# Mutating a minibinder against FAM136A

The target was protein FAM136A from Multicrustacea.

Target sequence: MVDQAQHRIQEAMTTLIDDLDKEYLRGIQRSMHLCAAECCDRKDSSVDQVHRCIESCSTPLTQAQGFVQNELSQFQERLQRCVMVCQDRVRNQVTADTSESQDSSQRGSSFAMANSAGSFMRQAALGIGGVTVYKAEFEGCAMKCVDDHISLMPSIKKRIAGVLSKNT

Starting minibinder: GYKERMADLMNQTRDAIEDDDVDAAEAAFEALRELFDEFKRENPDSEDLIPILLRILILFLKLVRFKLRMTLARMFGAGARRRARRRARRR

A model of the two together, with the target as the first chain:
């Protein structure tokens, strides 16, 4: 599960960044270098003036990089929240199932058995099949989070492309 | 035990990220995954499996974000960012 999620997310992010580089960021980077070359042609400028000129050339690229990082951080935060909800859902299900099992066990035990029978039944209910079912539910829920959020990558790319194309 | 060893590897991964050390971060995370697989095999009914798996997934997402940041920094001038980190460390 972790390996599968890791590979899917890594591939999607690498593809997105490579596409944005080829289509937008590399052109912005080229413009930065041309701007810097023009700064160096200023014969009457001091050394400090030339260096400040060059530093200012990087602003559009720095802003584009920051925007891309911020958008992808927001995507990852939404994915993290989705997976955290999976844990809460499974934990609530375990609590509900354990309470129902104990209530049934307590009612039956009050006729013939000590409290030890109730504890034994709870361990049996969770020992062989119970933990495995909840683990599979968490993993399925988490993988659905991954698949759903990866399916939004084209929309995220389109939004980023819209912003970056205005700065080209 | 397993939980303490996994917590140590999680901290090593986070520390490597703060140090911008991609190789160390990846190595520590890989060791964490291997240790978790061993913990799962030897403790298949542990109530800690889901909480630890969640923590590993969250850490993985931090690692992906870190690797993205490093990739973008290499495209745009890693030297300037490293100078800023060196100044912050000297504080």

Every structure and every effect on binding described here was predicted by computation, not measured.

## Round 1: I58L

Following I58L, the target was predicted to be bound about as well as by the starting design, which remained the baseline. Position 58 sat on the binder's third helix, where isoleucine and leucine both rested against target Q80. Binder L61 picked up a contact with target I9, but exchanging two equally sized hydrophobic side chains changed little else.

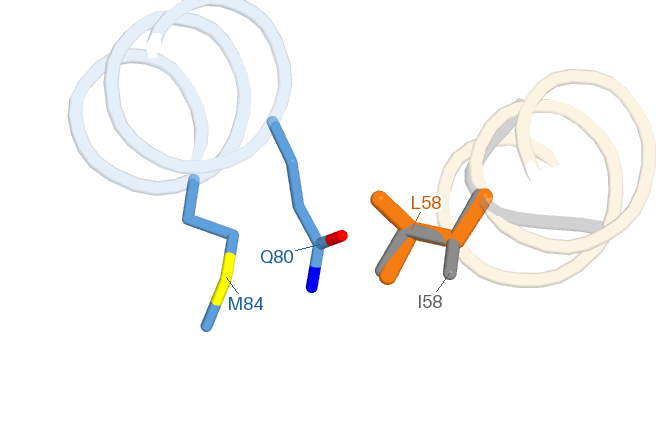
I58L beside target Q80 and M84, with the old side chain in gray, the new one in orange and target residues in blue. Throughout, dashed lines are the polar contacts of just the one model drawn; the discussion ignores those that don't recur across predictions.

## Round 2: L54A

For the L54A variant, the computed result was a large gain in binding over the baseline. On the third helix, leucine had touched target V83, M84, Q87 and F138, whereas alanine reached only F138.

Farther along, binder L61 traded target Q80 for I9, and binder V64 and R65 gained target Q10 and S73, respectively. The leucine may have been too bulky for its spot, keeping the rest of the helix from settling. L54A was carried forward.

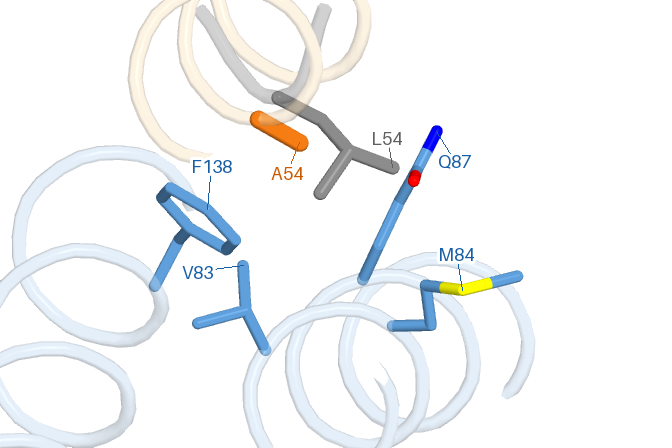
L54A with target V83, M84, Q87 and F138.

## Round 3: R33V

When R33V went into the binder, predicted affinity fell sharply. Arginine had reached from the second helix to form a salt bridge with target D3, while the short, uncharged valine only grazed target V2. A distant backbone hydrogen bond between binder M75 and target Q29 also disappeared. Losing the charge pair was the likeliest cause, and R33 stayed.

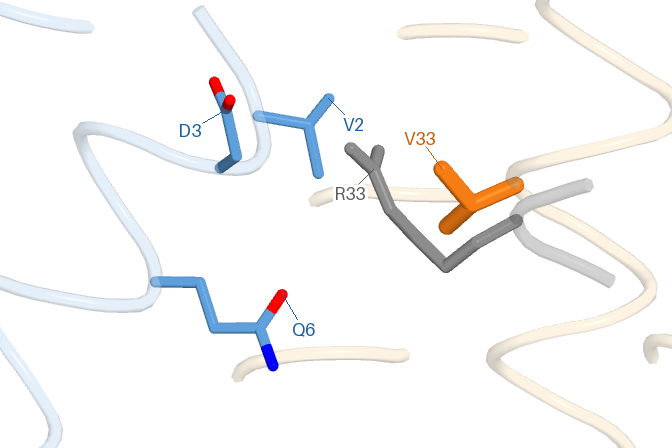
R33V with target V2, D3 and Q6.

## Round 4: K62E

With K62E, the target was expected to be bound about as well as by the baseline. This third-helix lysine had only brushed target Q76 and Q80, and glutamate brushed Q76 alone. A few contacts shifted elsewhere, but the position seemed too peripheral for a charge reversal to matter. The mutation was not kept.

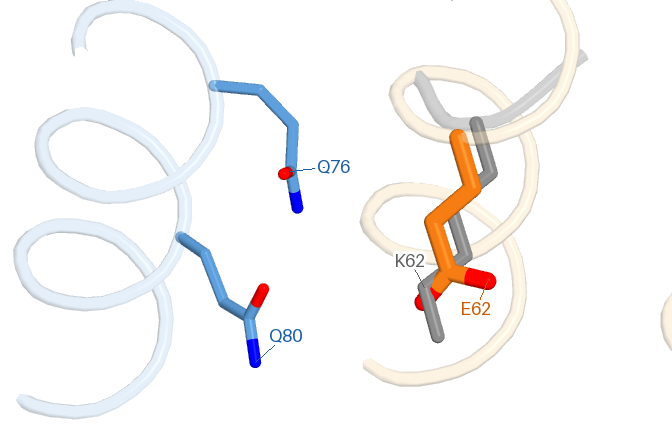
K62E near target Q76 and Q80.

## Round 5: R33T

The R33T variant showed a loss in predicted binding relative to the baseline. Threonine gave up the salt bridge to target D3 and found no lasting contact of its own. A new hydrogen bond from binder R65 to target S73 evidently did not compensate. Together with valine, this suggested that position 33 needed reach and positive charge, which a small polar group could not supply. Arginine was retained.

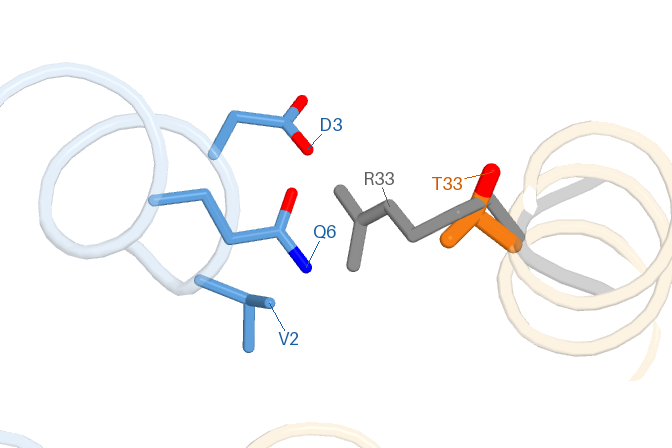
R33T with target V2, D3 and Q6.

## Round 6: L61F

Putting L61F into the binder raised predicted affinity by a wide margin. On the third helix, phenylalanine kept leucine's contacts with target I9 and L79 and extended to V83 and V146. Binder L57 also gained target Q6, and binder F60 gained target Q10. The larger ring probably filled hydrophobic space that leucine had left open. L61F joined L54A in the baseline.

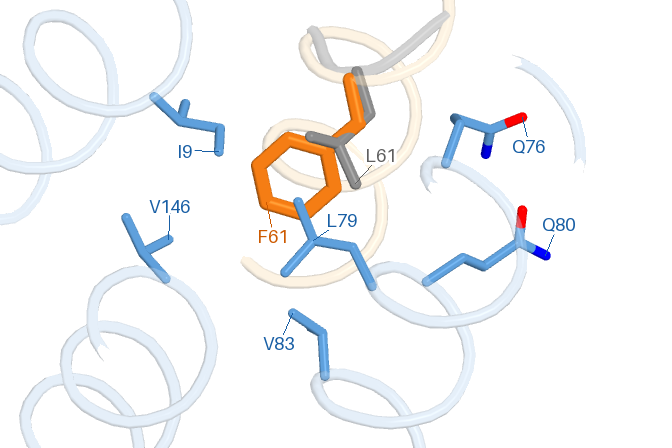
L61F among target I9, Q76, L79, Q80, V83 and V146.

## Round 7: F60K/F61W/R65L

Following F60K/F61W/R65L, all on the third helix, modelled binding was far weaker than the baseline's. K60 held on to target Q6 but lost Q10, while W61 touched the same residues as phenylalanine had. L65 kept target L72 and S73 and added M13, but gave up arginine's packing and hydrogen bond with Q76. Binder V64 lost target M13.

An oversized tryptophan, a poorly placed charge or the missing hydrogen bond could each have hurt, and their effects could not be separated. All three mutations were dropped.

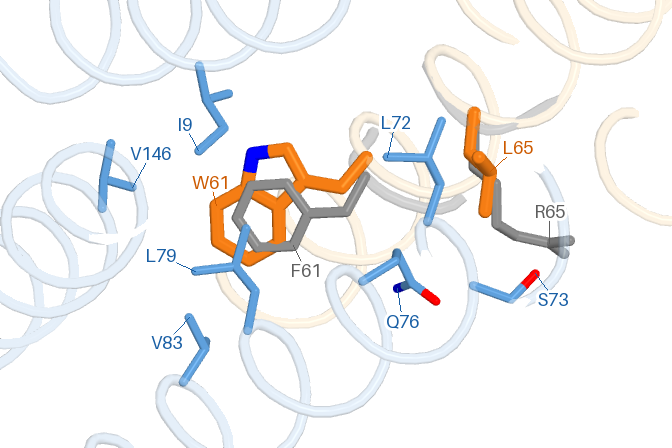
F61W and R65L with target I9, L72, S73, Q76, L79, V83 and V146.

## Round 8: A54E

For A54E, the prediction was a large loss of binding relative to the baseline. Alanine's contact with target F138 gave way to a salt bridge between glutamate and target R91, and the binder adopted a different pose. Like leucine, glutamate may have been too large for the original spot, with the added cost of bringing a charge near hydrophobic residues. A54 stayed.

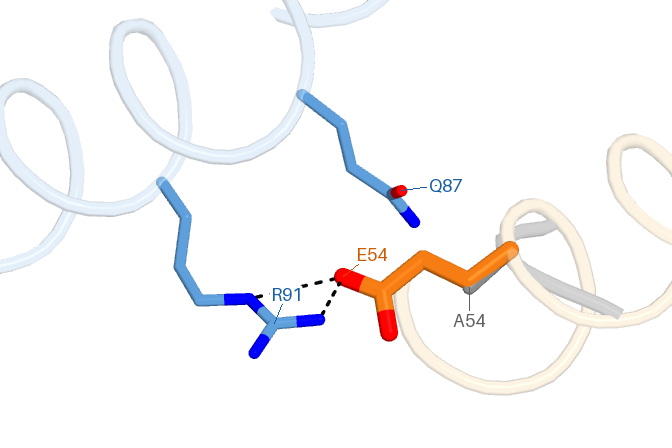
A54E near target Q87 and R91, with the old binder laid onto the new pose.

## Round 9: I50V

When I50V was introduced, computed affinity held. Isoleucine, early in the third helix, had lain against target Y134, K135 and F138. Valine, one carbon smaller, lost Y134 but kept the others, which suggested that the tyrosine contact was dispensable. The baseline did not change.

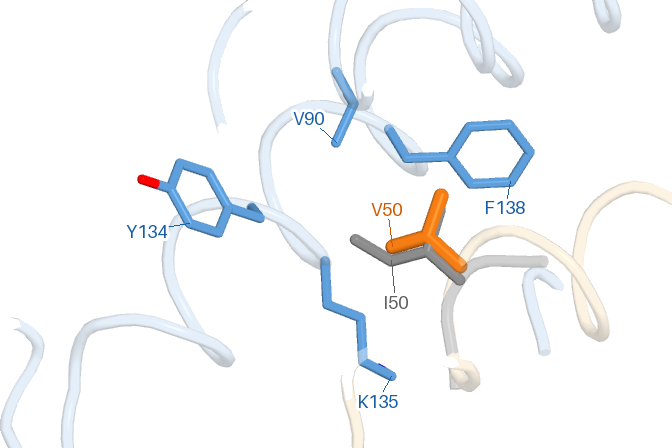
I50V with target V90, Y134, K135 and F138.

## Round 10: R33K/F60L/L68A

With R33K/F60L/L68A, the target was predicted to be bound better than by the baseline. In that baseline, R33 had only skimmed target D3. Lysine formed the salt bridge, along with a hydrogen bond to target Q6 and a contact with V2. On the third helix, L60 kept target Q6 and exchanged Q10 for A5, while A68 kept target M13 and I17 but lost T14.

Binder F29 and I56 gained target V2, binder L53 moved from target V2 to M1, and binder L57 lost target Q6. Binder K40 also no longer sat near the like charge of target K135. The fit around the target's N-terminus may have improved, though no single mutation could take the credit. All three entered the baseline.

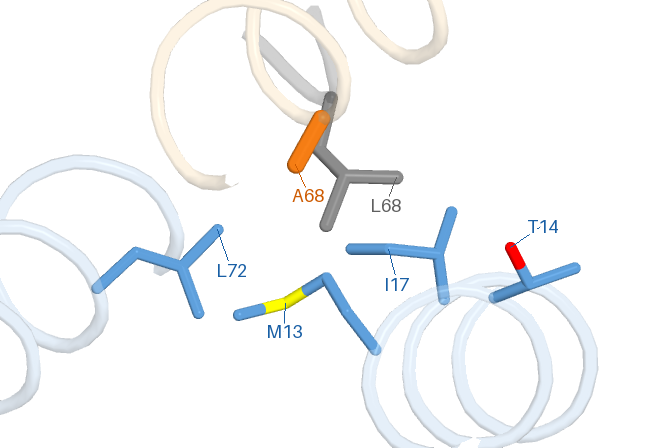
L68A with target M13, T14, I17 and L72.

## Round 11: L57F/I58F/R65V

The L57F/I58F/R65V variant came out level with the baseline in predicted binding. Along the third helix, F57 kept target F138, lost M1 and added V2, A5, V83 and A142. F58 spread from target Q80 to V83 and M84 and made a backbone hydrogen bond to Q80. V65 retained target L72 and Q76 but lost S73.

Either the extra packing added little or the change at position 65 offset it. None of the mutations was kept.

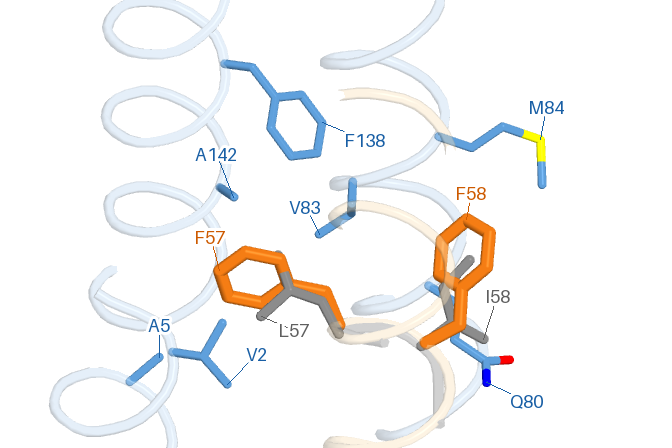
L57F and I58F with target V2, A5, Q80, V83, M84, F138 and A142.

## Round 12: L72W

With L72W in the binder, expected affinity held steady. Late in the third helix, tryptophan kept leucine's contacts with target I17 and V68 and added L25, but the backbone hydrogen bond to Q65 was lost. Binder M75 also lost its contact with target D21 and its backbone hydrogen bond to Q29. The gains and losses may have cancelled, and leucine stayed.

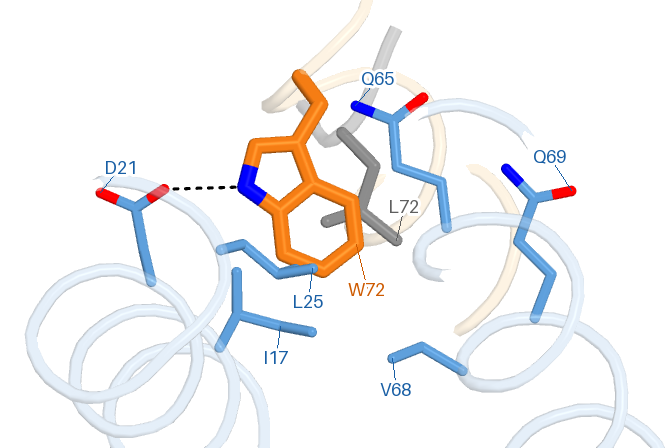
Binder L72W with target I17, D21, L25, Q65, V68 and Q69.

## Round 13: E30R/D45S/L72V

Following E30R/D45S/L72V, modelled binding roughly matched the baseline's. On the second helix, E30 had hardly reached target Q6, and arginine found no stable partner. Loop position 45 only grazed target V131 in either form. Binder V72 touched target I17 and Q65, without leucine's V68 contact or backbone hydrogen bond. These positions appeared tolerant, and the baseline stood.

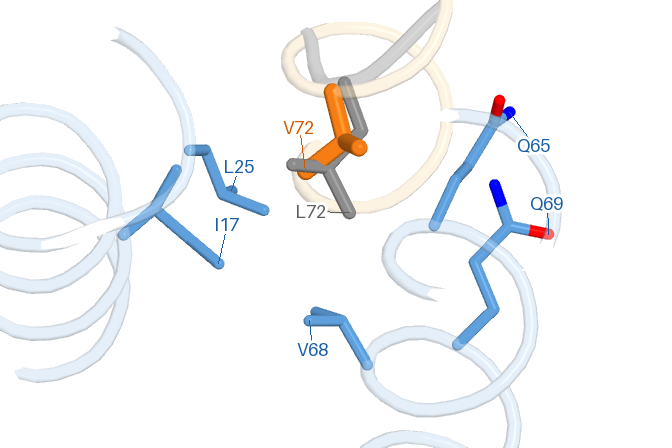
Binder L72V with target I17, L25, Q65, V68 and Q69.

## Round 14: K67H

For K67H, the computed result was parity with the baseline. Histidine preserved the hydrogen bond that this third-helix lysine had made to target Q10, although binder V64 lost touch with that glutamine. Since the partner was neutral, hydrogen bonding plausibly mattered more here than a full positive charge. K67 was retained.

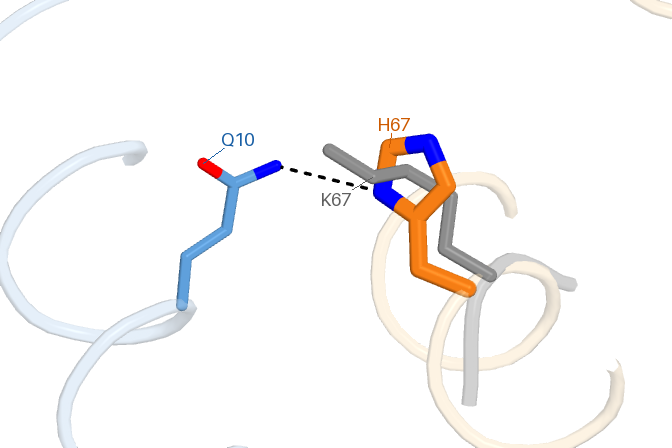
K67H beside target Q10.

## Round 15: L53M

When L53M went in, predicted affinity stayed about the same. Methionine kept this third-helix position against target M1, F138 and E139 and also reached K135. Elsewhere, binder I58 gained target M84 and binder F29 lost target V2. One medium-sized hydrophobic side chain seemed to serve as well as the other, and the baseline kept leucine.

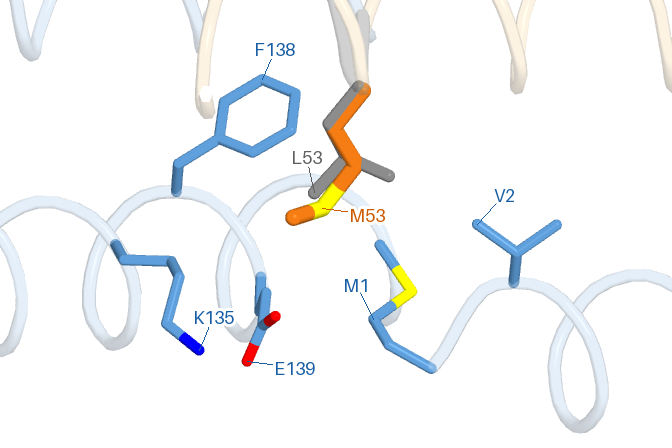
L53M with target M1, V2, K135, F138 and E139.

## Round 16: K62I

After K62I, the target was expected to be bound about as well as by the baseline. Lysine had leaned on target Q76, which isoleucine scarcely reached. As with glutamate earlier, the result suggested that position 62 contributed little. The mutation was set aside.

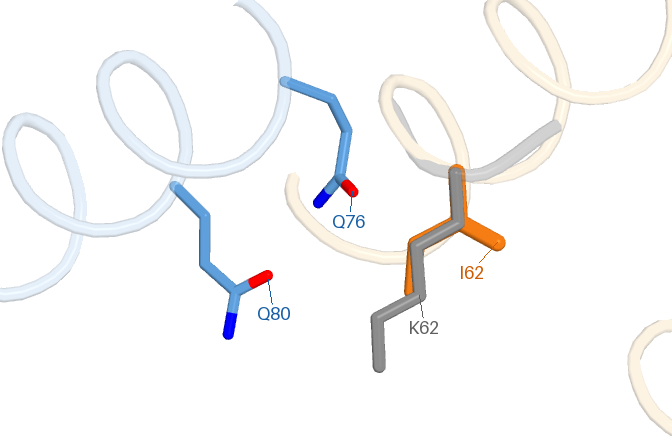
K62I near target Q76 and Q80.

## Round 17: L57F

Tested alone, L57F gave predicted binding on a par with the baseline. As in round 11, the ring kept target F138 and traded M1 for V2, A5, V83 and A142. Binder L49 gained target K135, but binder L53 and V64 lost target M1 and Q10, respectively. Like charges also drew close, binder E30 to target D3 and binder K40 to target K135, perhaps offsetting the broader packing. L57 stayed.

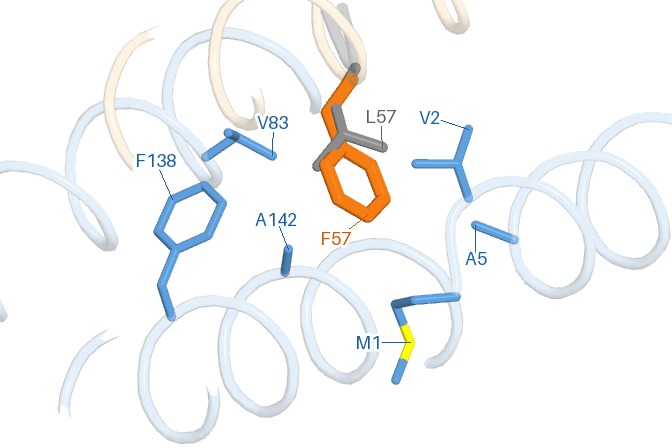
L57F with target M1, V2, A5, V83, F138 and A142.

## The final design: R33K/L54A/F60L/L61F/A68 in place of leucine

The best design overall was the one from round 10. Its predicted binding was far better than the starting design's, and its interface was modelled with confidence.

Final sequence: GYKERMADLMNQTRDAIEDDDVDAAEAAFEALKELFDEFKRENPDSEDLIPILARILILLFKLVRFKARMTLARMFGAGARRRARRRARRR

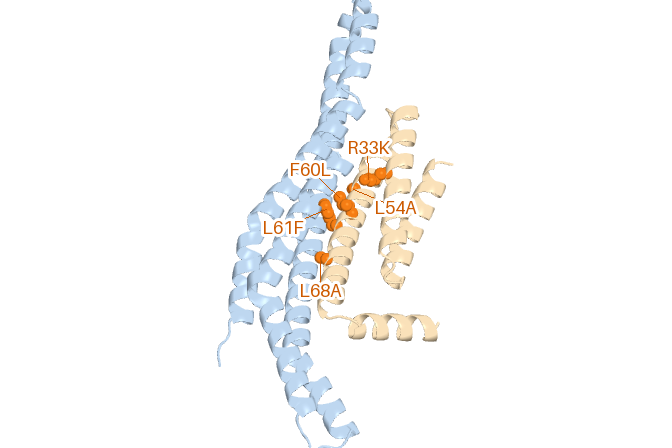
The final complex, with the target in pale blue, the binder in pale orange and side chains that differ from the start as orange spheres.

## What FAM136A wants from a binder

The predictions favored a long, largely hydrophobic face on the third helix, with side-chain size mattering most clearly at two positions. Position 54 did best with a small alanine against target F138, and position 61 with a phenylalanine reaching target L79, V83 and V146. Binder I50, L53 and L57 gathered around target F138, while binder V64, A68 and L72 continued the packing along target I9, M13 and I17.

On the second helix, the models preferred a long, positive side chain at position 33, facing target D3. Lysine there, leucine at 60 and alanine at 68 were favored as a set. Positions 50, 53, 57, 58 and 72 accepted other hydrophobic residues without a clear gain, 67 accepted another hydrogen-bonding residue, and 62 tolerated even a charge reversal.

The predictions argued against short, uncharged residues at 33, leucine or glutamate at 54, and the combination F60K/F61W/R65L. Extra contacts alone were a poor guide: bulk was favored where the target appeared to have hydrophobic space to fill, and a small side chain where it appeared crowded.